Student: What is the target?

Tutor: A carboxymuconolactone decarboxylase family protein from Enterobacterales, possibly just one domain of it.

Student: Here is the target sequence: PALANALSALSIEVAKTSIDPALKHLIDIRVSQLNGCTFCLDMHSKESKIAGERELRLYHLAAWRESPLFSAREKAALAFTEALTQIGV

And the starting minibinder, 81 residues long: SDDDIEDIMLKTIVINLLQIAGMILAIFDDDDDDDELSEKAFSNIAKRFDKNIKLLEKKGKDNEKMKKVAKAAKKVAKALN

Co-folded model of the target and the binder:
Amino acid sequence: PALANALSALSIEVAKTSIDPALKHLIDIRVSQLNGCTFCLDMHSKESKIAGERELRLYHLAAWRESPLFSAREKAALAFTEALTQIGV
Amino acid sequence: SDDDIEDIMLKTIVINLLQIAGMILAIFDDDDDDDELSEKAFSNIAKRFDKNIKLLEKKGKDNEKMKKVAKAAKKVAKALN
């Protein structure tokens, strides 16, 4: 119950921040790929497609650095994501 | 600009915290009988969670919303112990 309550409270505080949903989906998917979490990847990929994301951008995401399909802002977020996710691997 | 980069960095840390929290929840729901694998995965996840909290505290110290996120994330870390 303490862990569940704490996780709920975290989710509430995160929701109060202004995060572009399309950007959040890209980050969530990239983290899932790096973690090797197929359940996470399945969930976040489906959510992204439902929100209107192009399949080609999802196919390119593993190689985002060289892809012309991502903006400079998106690439900055993806770079931070890789640095933050690869800790301890 | 510098403001854009800081905004992206803070939001990226927050999103990573939320996804790590989701992985913590998934581990607690898992009835997997491979306890050694679960313990190693949990330890790695917990270390990443702690490091992201510290970074958010450092980079977001002047941002009221980010301070609240960090405070809530610290409570999650405490509940894991």
């Amino acid at each position: 119950p303490a862990l569940a309550n704490a996780l709920s409270a975290l989710s509430i505080e995160v929701a109060k921040t202004s995060i572009d949903p399309a950007l959040k989906h890209l980050i969530d998917i990239r983290v899932s790929q790096l973690n090797g979490c197929t359940f996470c990847l399945d969930m976040h990929s489906k959510e992204s497609k439902i929100a209107g994301e192009r399949e080609l951008r999802l196919y390119h995401l593993a190689a985002w650095r060289e892809s012309p399909l991502f903006s400079a802002r998106e690439k900055a977020a993806l770079a931070f994501t890789e640095a933050l996710t690869q800790i301890g691997v | 600009s510098d403001d854009d980069i800081e905004d992206i960095m803070l939001k990226t840390i927050v999103i990573n915290l939320l996804q790590i929290a989701g992985m913590i929840l998934a581990i607690f729901d898992d009835d997997d009988d491979d306890d050694e694998l679960s313990e190693k995965a949990f330890s790695n996840i917990a270390k990443r969670f702690d490091k992201n909290i510290k970074l958010l505290e450092k980079k977001g110290k002047d941002n009221e919303k980010m301070k609240k996120v960090a405070k809530a994330a610290k409570k999650v870390a405490k509940a894991l112990n």

What is the site like?

Tutor: It is mostly helical. The binder's first helix lies along target Ile27, Phe80 and Leu84, reaching a polar patch at Asp28 and Ser32. Its second meets target Ile87, and its third follows the target from Leu3 to Thr17. Every structure and binding change here is computed, not measured.

Student: Tell me what Asn16Val in the binder does to predicted affinity.

Tutor: It raises it, so this mutant becomes the incumbent, our best design so far. Asn16 touches target Leu84 and hydrogen-bonds to Thr85. Valine gives up that bond but keeps the Leu84 contact, and binder Thr12 now reaches Leu84 too. A nonpolar side chain probably suits this greasy spot better.

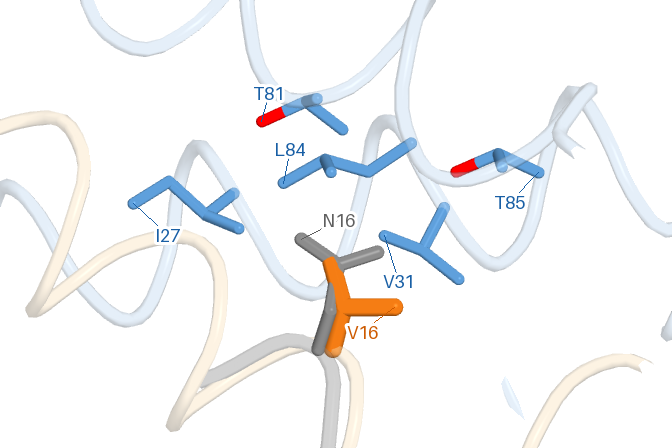
Asn16Val near target Leu84 and Thr85, with the old side chain gray, the new one orange and target residues blue. Each close-up shows one of several predicted models, with close polar atoms joined by dashes; the text goes by what most predictions agree on, which may be fewer bonds.

Student: Do Ile8Thr, Thr12Ile and Met66Trp make a better or worse binder in the model?

Tutor: A far worse one. Ile8 rests against target Arg73, Ala76, Ala77 and Phe80, whereas threonine only hydrogen-bonds to Arg73. Ile12 trades target Leu84 for Ala77, and position 66 stays on target Thr17. Lost hydrophobic contact at 8 is a plausible cause, though not isolated.

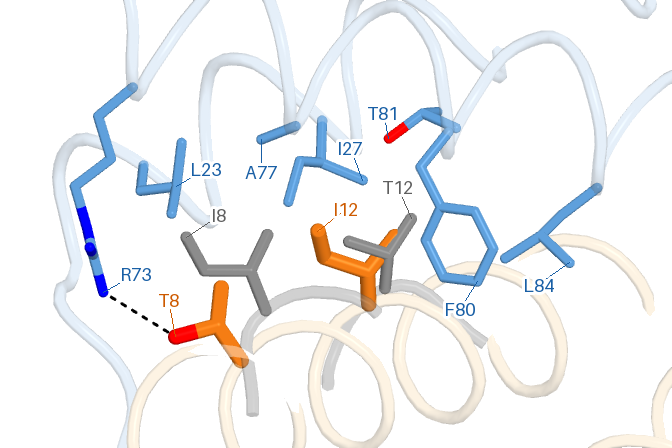
Thr12Ile and Ile8Thr among target Ile27, Arg73, Ala77 and Phe80.

Student: Are Val14Trp, Asn52Leu and Ala79Val expected to enhance or reduce affinity?

Tutor: To reduce it greatly. In the incumbent, binder Val14 meets the target's own Val14, Asn52 grazes target Leu84 and Ile87, and Ala79 touches target Leu3. The mutant cannot be placed reliably, so there are no new contacts to read. Tryptophan may simply be too bulky.

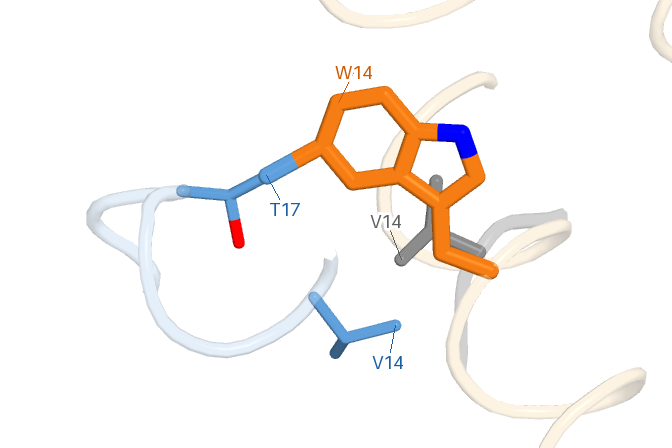
Val14Trp beside target Val14 and Thr17.

Student: If I introduce Ile5Met, Ile8Leu and Gln19Glu, does predicted binding go down?

Tutor: No, it goes up, and all three carry forward. Met5 adds target Ala76 to its Phe80 contact, while Leu8 keeps isoleucine's partners. Gln19 hydrogen-bonds to target Asp28 and Ser32; glutamate keeps Ser32 and gains a bond to His44. That may outweigh sitting near Asp28's like charge, but the credit is shared.

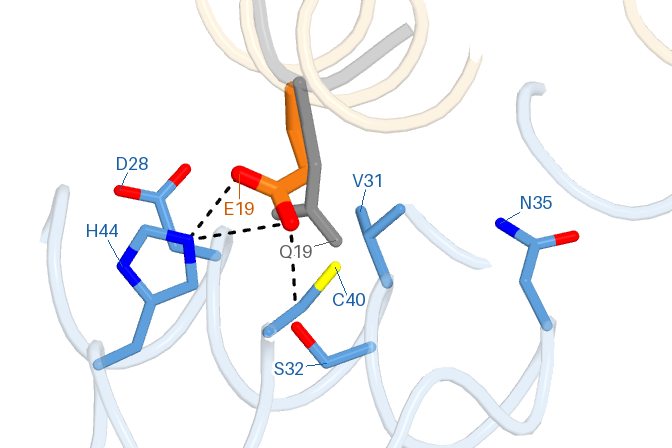
Gln19Glu among target Asp28, Ser32 and His44.

Student: What do Ala26His and Lys51Leu do to modelled affinity?

Tutor: They raise it, giving a new incumbent. Ala26 has no stable partner, but histidine reaches target Phe39. Position 51 touches target Ile87 either way, now with a fully nonpolar side chain. Either the ring contact or the better hydrophobic match could explain the gain.

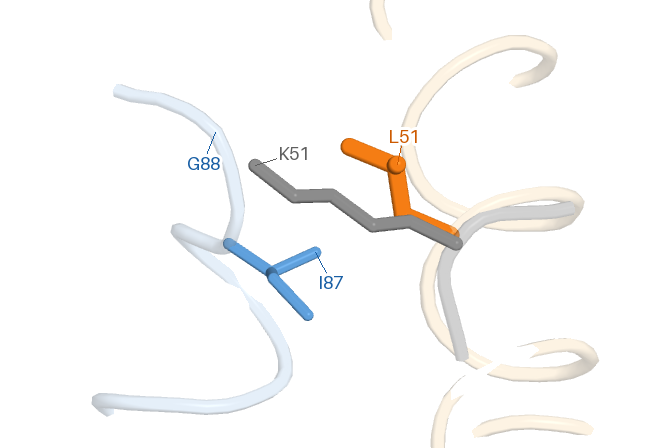
Lys51Leu beside target Ile87 and Gly88.

Student: Is the binder predicted to be better or worse with Lys11Asp and Val69Ala?

Tutor: Neither; it stays comparable, and the incumbent stands. Aspartate keeps lysine's contacts with target Ile19 and the Ser18 backbone, adding Thr17 and a bond to Ser18's side chain. Ala69 keeps target Glu13 but loses target Val14. Gain and loss may cancel.

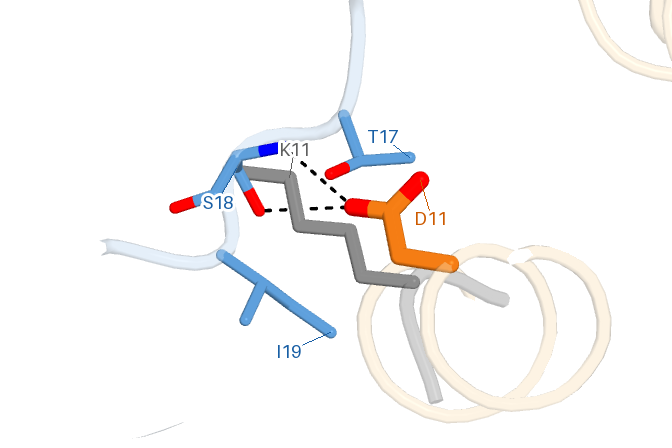
Lys11Asp beside target Thr17, Ser18 and Ile19.

Student: Should I expect Leu18Ala and Ala72Ile to enhance or reduce affinity?

Tutor: Expect a reduction. Leu18 covers target Leu10, Ser11 and Val14, while alanine reaches only Val14. Ile72 extends from target Leu10 to Ala9 and Glu13, apparently without making up for the lost packing.

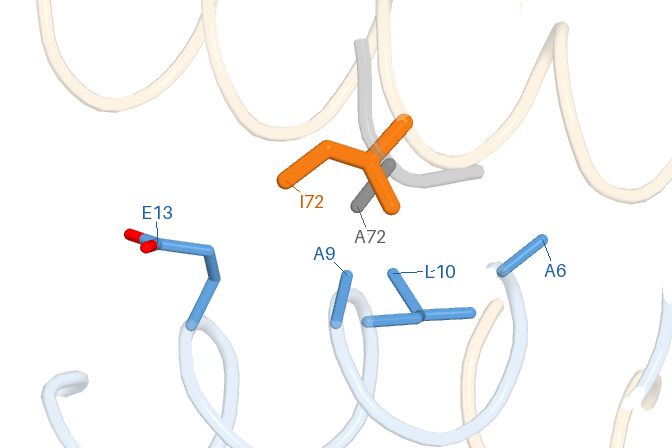
Ala72Ile beside target Ala9, Leu10 and Glu13.

Student: With Thr12Pro and Leu51Gln, does computed binding drop?

Tutor: Yes, sharply. Pro12 keeps target Ile27 and Phe80 but loses Thr81 and Leu84, and binder Leu8 slips off Ala77 and Phe80. Gln51 still touches target Ile87, though it is polar. Proline lacks a backbone amide hydrogen, so it may distort the first helix.

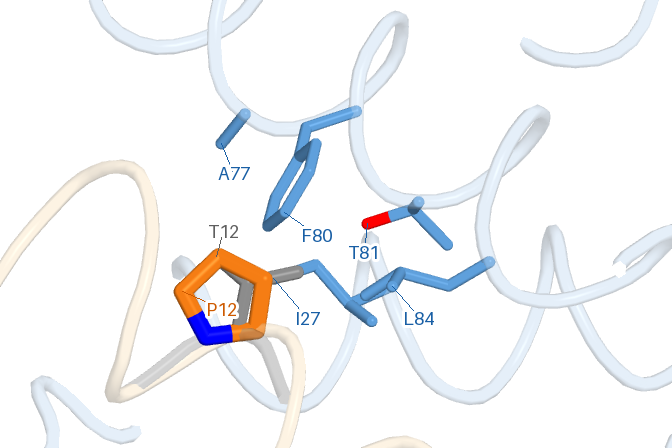
Thr12Pro among target Ile27, Phe80, Thr81 and Leu84.

Student: Tell me how Lys11Glu, Val14Leu and His26Asn affect predicted affinity.

Tutor: They lower it. Glu11 bonds to the target backbone at Asp20 instead of Ser18. Leu14 leaves target Val14 for Thr17 and Ile19, and Asn26 scarcely reaches target Phe39. Binder Met23 also loses target Cys37 and Cys40, suggesting the helix sits less snugly.

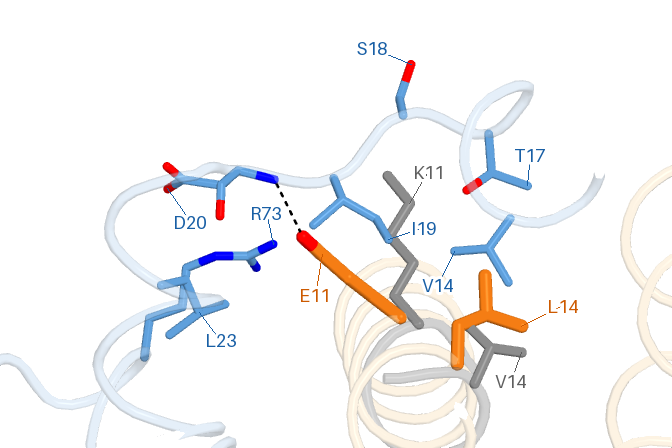
Lys11Glu and Val14Leu near target Val14, Thr17, Ser18, Ile19 and Asp20.

Student: Would Asp7Gln and Ile13Met give a better or worse binder in the model?

Tutor: Neither, just a similar one. Position 7 has no lasting target contact before or after, and methionine touches target Leu84 as isoleucine does. Little changes chemically where they meet the target.

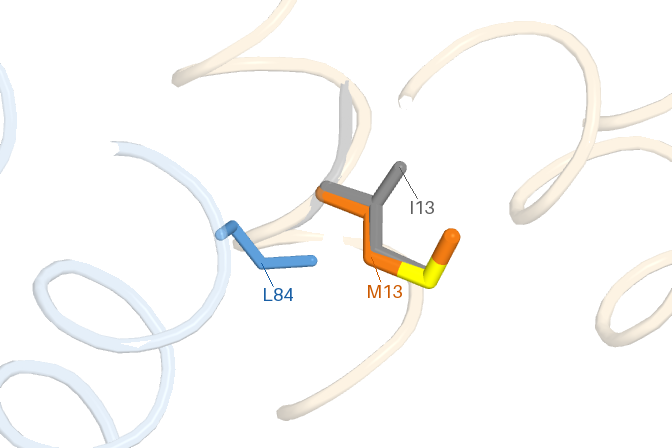
Ile13Met beside target Leu84.

Student: Are Leu25Pro and Asn52Arg expected to be affinity-enhancing or affinity-reducing?

Tutor: Strongly reducing. Leu25 nestles against target Leu3 and Leu7; proline loses both and probably disturbs its helix. Arg52 extends asparagine's hydrogen bonding from the target's Leu84 backbone to those of Thr85 and Ile87. Extra hydrogen bonds do not guarantee a better design.

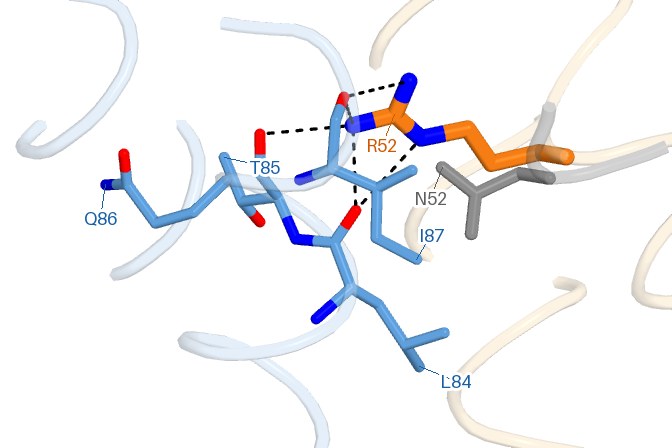
Asn52Arg beside target Leu84, Thr85 and Ile87.

Student: If I introduce Glu19Lys, Phe28Asp and Arg48Ala, does predicted binding fall?

Tutor: No, it holds steady. Lys19 loses the bond to target Ser32 but keeps one to His44, and lies against Asp28 without glutamate's like charge. Asp28 of the binder nearly lets go of target Leu3, as Ala48 does of target Ile87. Those contacts may be dispensable, or lysine may compensate.

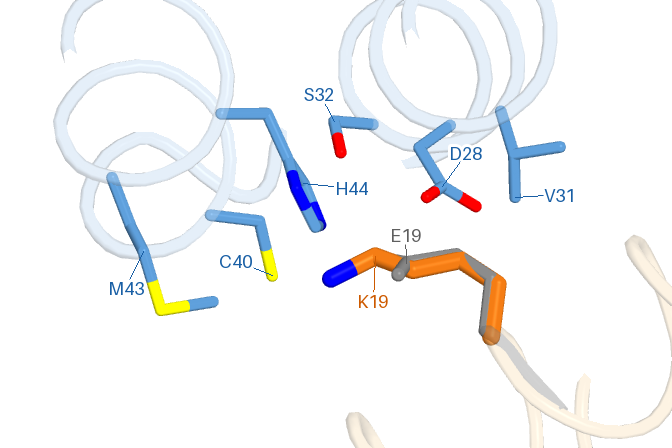
Glu19Lys among target Asp28, Ser32, Cys40 and His44.

Student: What do Met9Tyr and Ala72Ile do to computed affinity?

Tutor: They leave it about unchanged. Tyr9 adds target Leu84 to methionine's Phe80 contact, and Ile72 again spreads onto target Ala9 and Glu13. Since Ile72 is tolerated here, Leu18Ala is the likelier cause of the earlier decline.

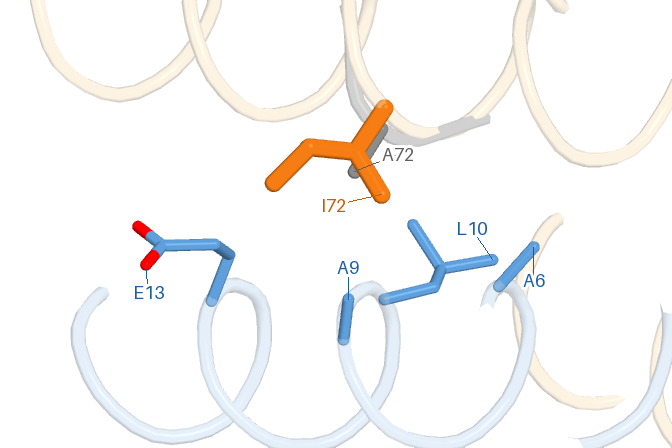
Ala72Ile near target Ala6, Ala9, Leu10 and Glu13.

Student: Do Leu8Ile, Glu19Gln and His26Ala make a better or worse predicted binder?

Tutor: A worse one. All three restore starting residues. Ile8 keeps leucine's partners, but Gln19 trades target His44 for Asp28, and Ala26 loses target Phe39. Binder Met23 again leaves target Cys37 and Cys40. This suggests that reaching His44, Phe39 or both matters.

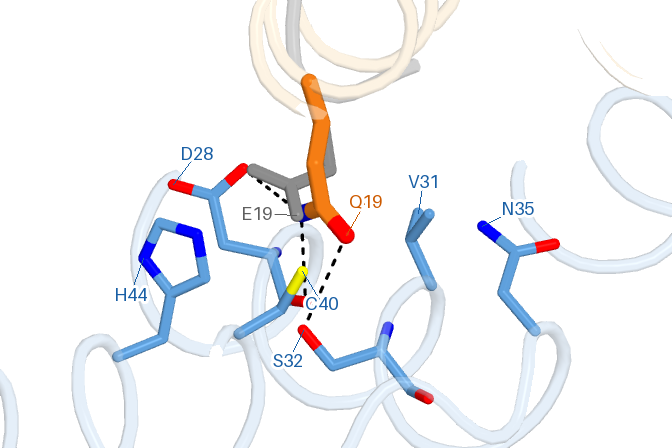
Glu19Gln among target Asp28, Ser32 and His44.

Student: Are Met9Tyr and Ala79Leu expected to enhance or reduce affinity?

Tutor: Neither. Tyr9 again touches target Phe80 and Leu84, while Leu79 meets target Ala2 and Leu3, just as alanine does. The added bulk brings no evident benefit.

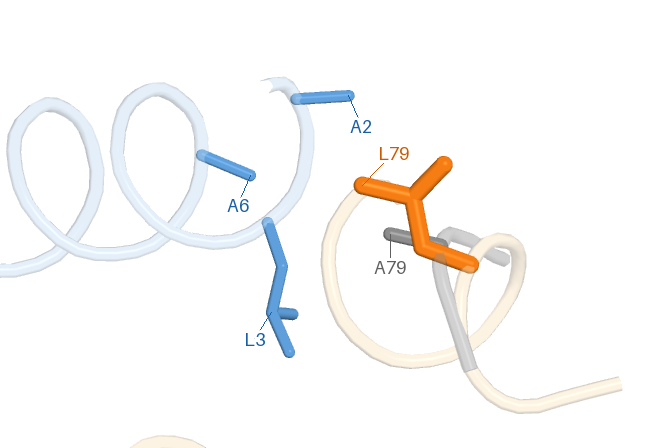
Ala79Leu beside target Ala2, Leu3 and Ala6.

Student: With Ile15Asp, Arg48Lys and Leu80Gln, does modelled binding go down?

Tutor: No, it stays level. Asp15 exchanges packing against target Ile19, Lys24 and Ile27 for a salt bridge to Lys24, though near the target's negative Asp28. Lys48 keeps target Ile87 and adds bonds to Asn35 and the Thr85 backbone. Gln80 mostly loses target Leu3. Polar gains may offset the lost packing.

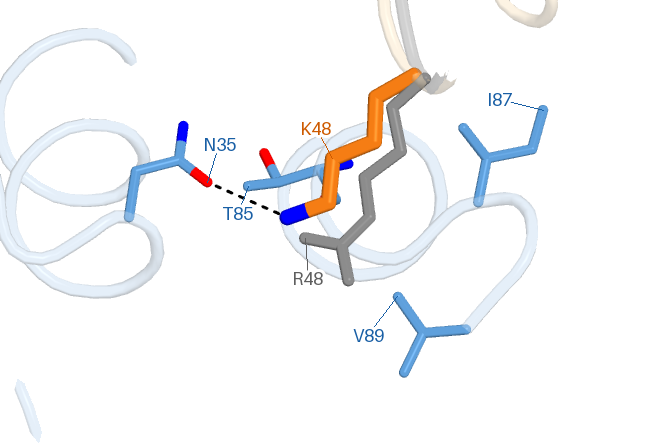
Arg48Lys beside target Asn35, Thr85 and Ile87.

Student: Tell me what Ala79Leu alone does to predicted affinity.

Tutor: It leaves it essentially unchanged. Both residues touch target Ala2 and Leu3, while binder Val76 loses target Leu10. Alanine seems sufficient at this edge.

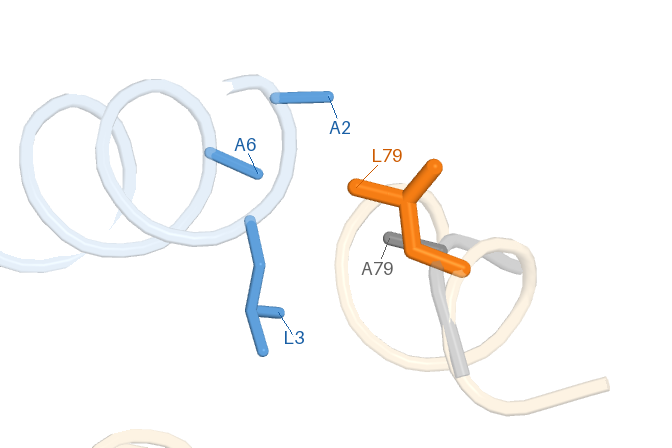
Ala79Leu near target Ala2 and Leu3.

Student: Is the modelled binder better or worse with Ile13Arg, Met23Glu and Asp32Pro?

Tutor: Neither; it is comparable. Arg13 adds target Phe80 to Leu84, though binder Leu8 loses Phe80. Glu23 keeps methionine's contacts with target Asn35, Cys37 and Cys40, and hydrogen-bonds to Asn35. Position 32 stays clear of the target in a loop, where proline is probably easier to accommodate.

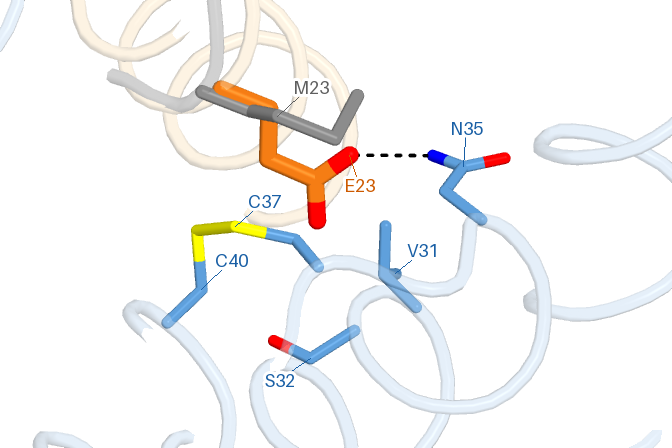
Met23Glu beside target Asn35, Cys37 and Cys40.

Student: Which design is best overall?

Tutor: The incumbent carrying Ile5Met, Ile8Leu, Asn16Val, Gln19Glu, Ala26His and Lys51Leu. It is predicted to bind far better than the start, with a confidently modelled interface.

Its sequence is: SDDDMEDLMLKTIVIVLLEIAGMILHIFDDDDDDDELSEKAFSNIAKRFDLNIKLLEKKGKDNEKMKKVAKAAKKVAKALN

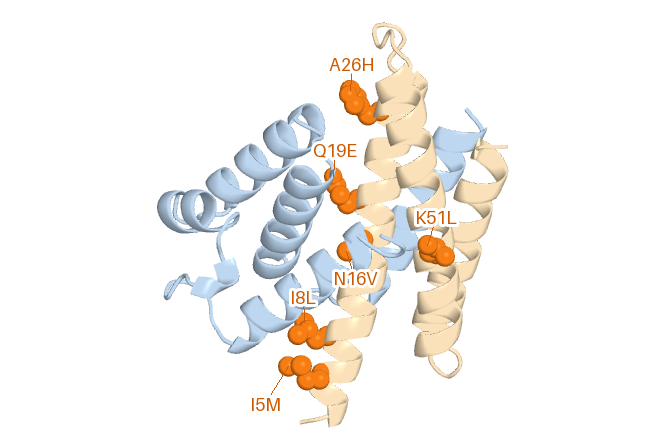
The whole final complex, target pale blue and binder pale orange, with side chains that differ from the start as orange spheres.

Student: So what does this target want from a binder?

Tutor: The predictions favor an intact first helix with nonpolar side chains: Leu8 against target Phe80, Val16 against Leu84, Leu18 against Leu10, and Leu25 against Leu3 and Leu7. Valine at 16 is the one gain traced to a single substitution, so the rest is less certain.

They also favor keeping the compact binder residues Thr12 and Val14, a side chain at 19 that bonds to target His44, whether glutamate or lysine, and histidine at 26 against target Phe39. On the second helix, Leu51 suits target Ile87, and Asn52 is best left bonding to the target's Leu84 backbone. Binder positions 9, 13, 23, 48 and 79 appear more forgiving.

The predictions argue against proline in the first helix, larger residues at 14, and trimming away the packing at 8, 18 or 26.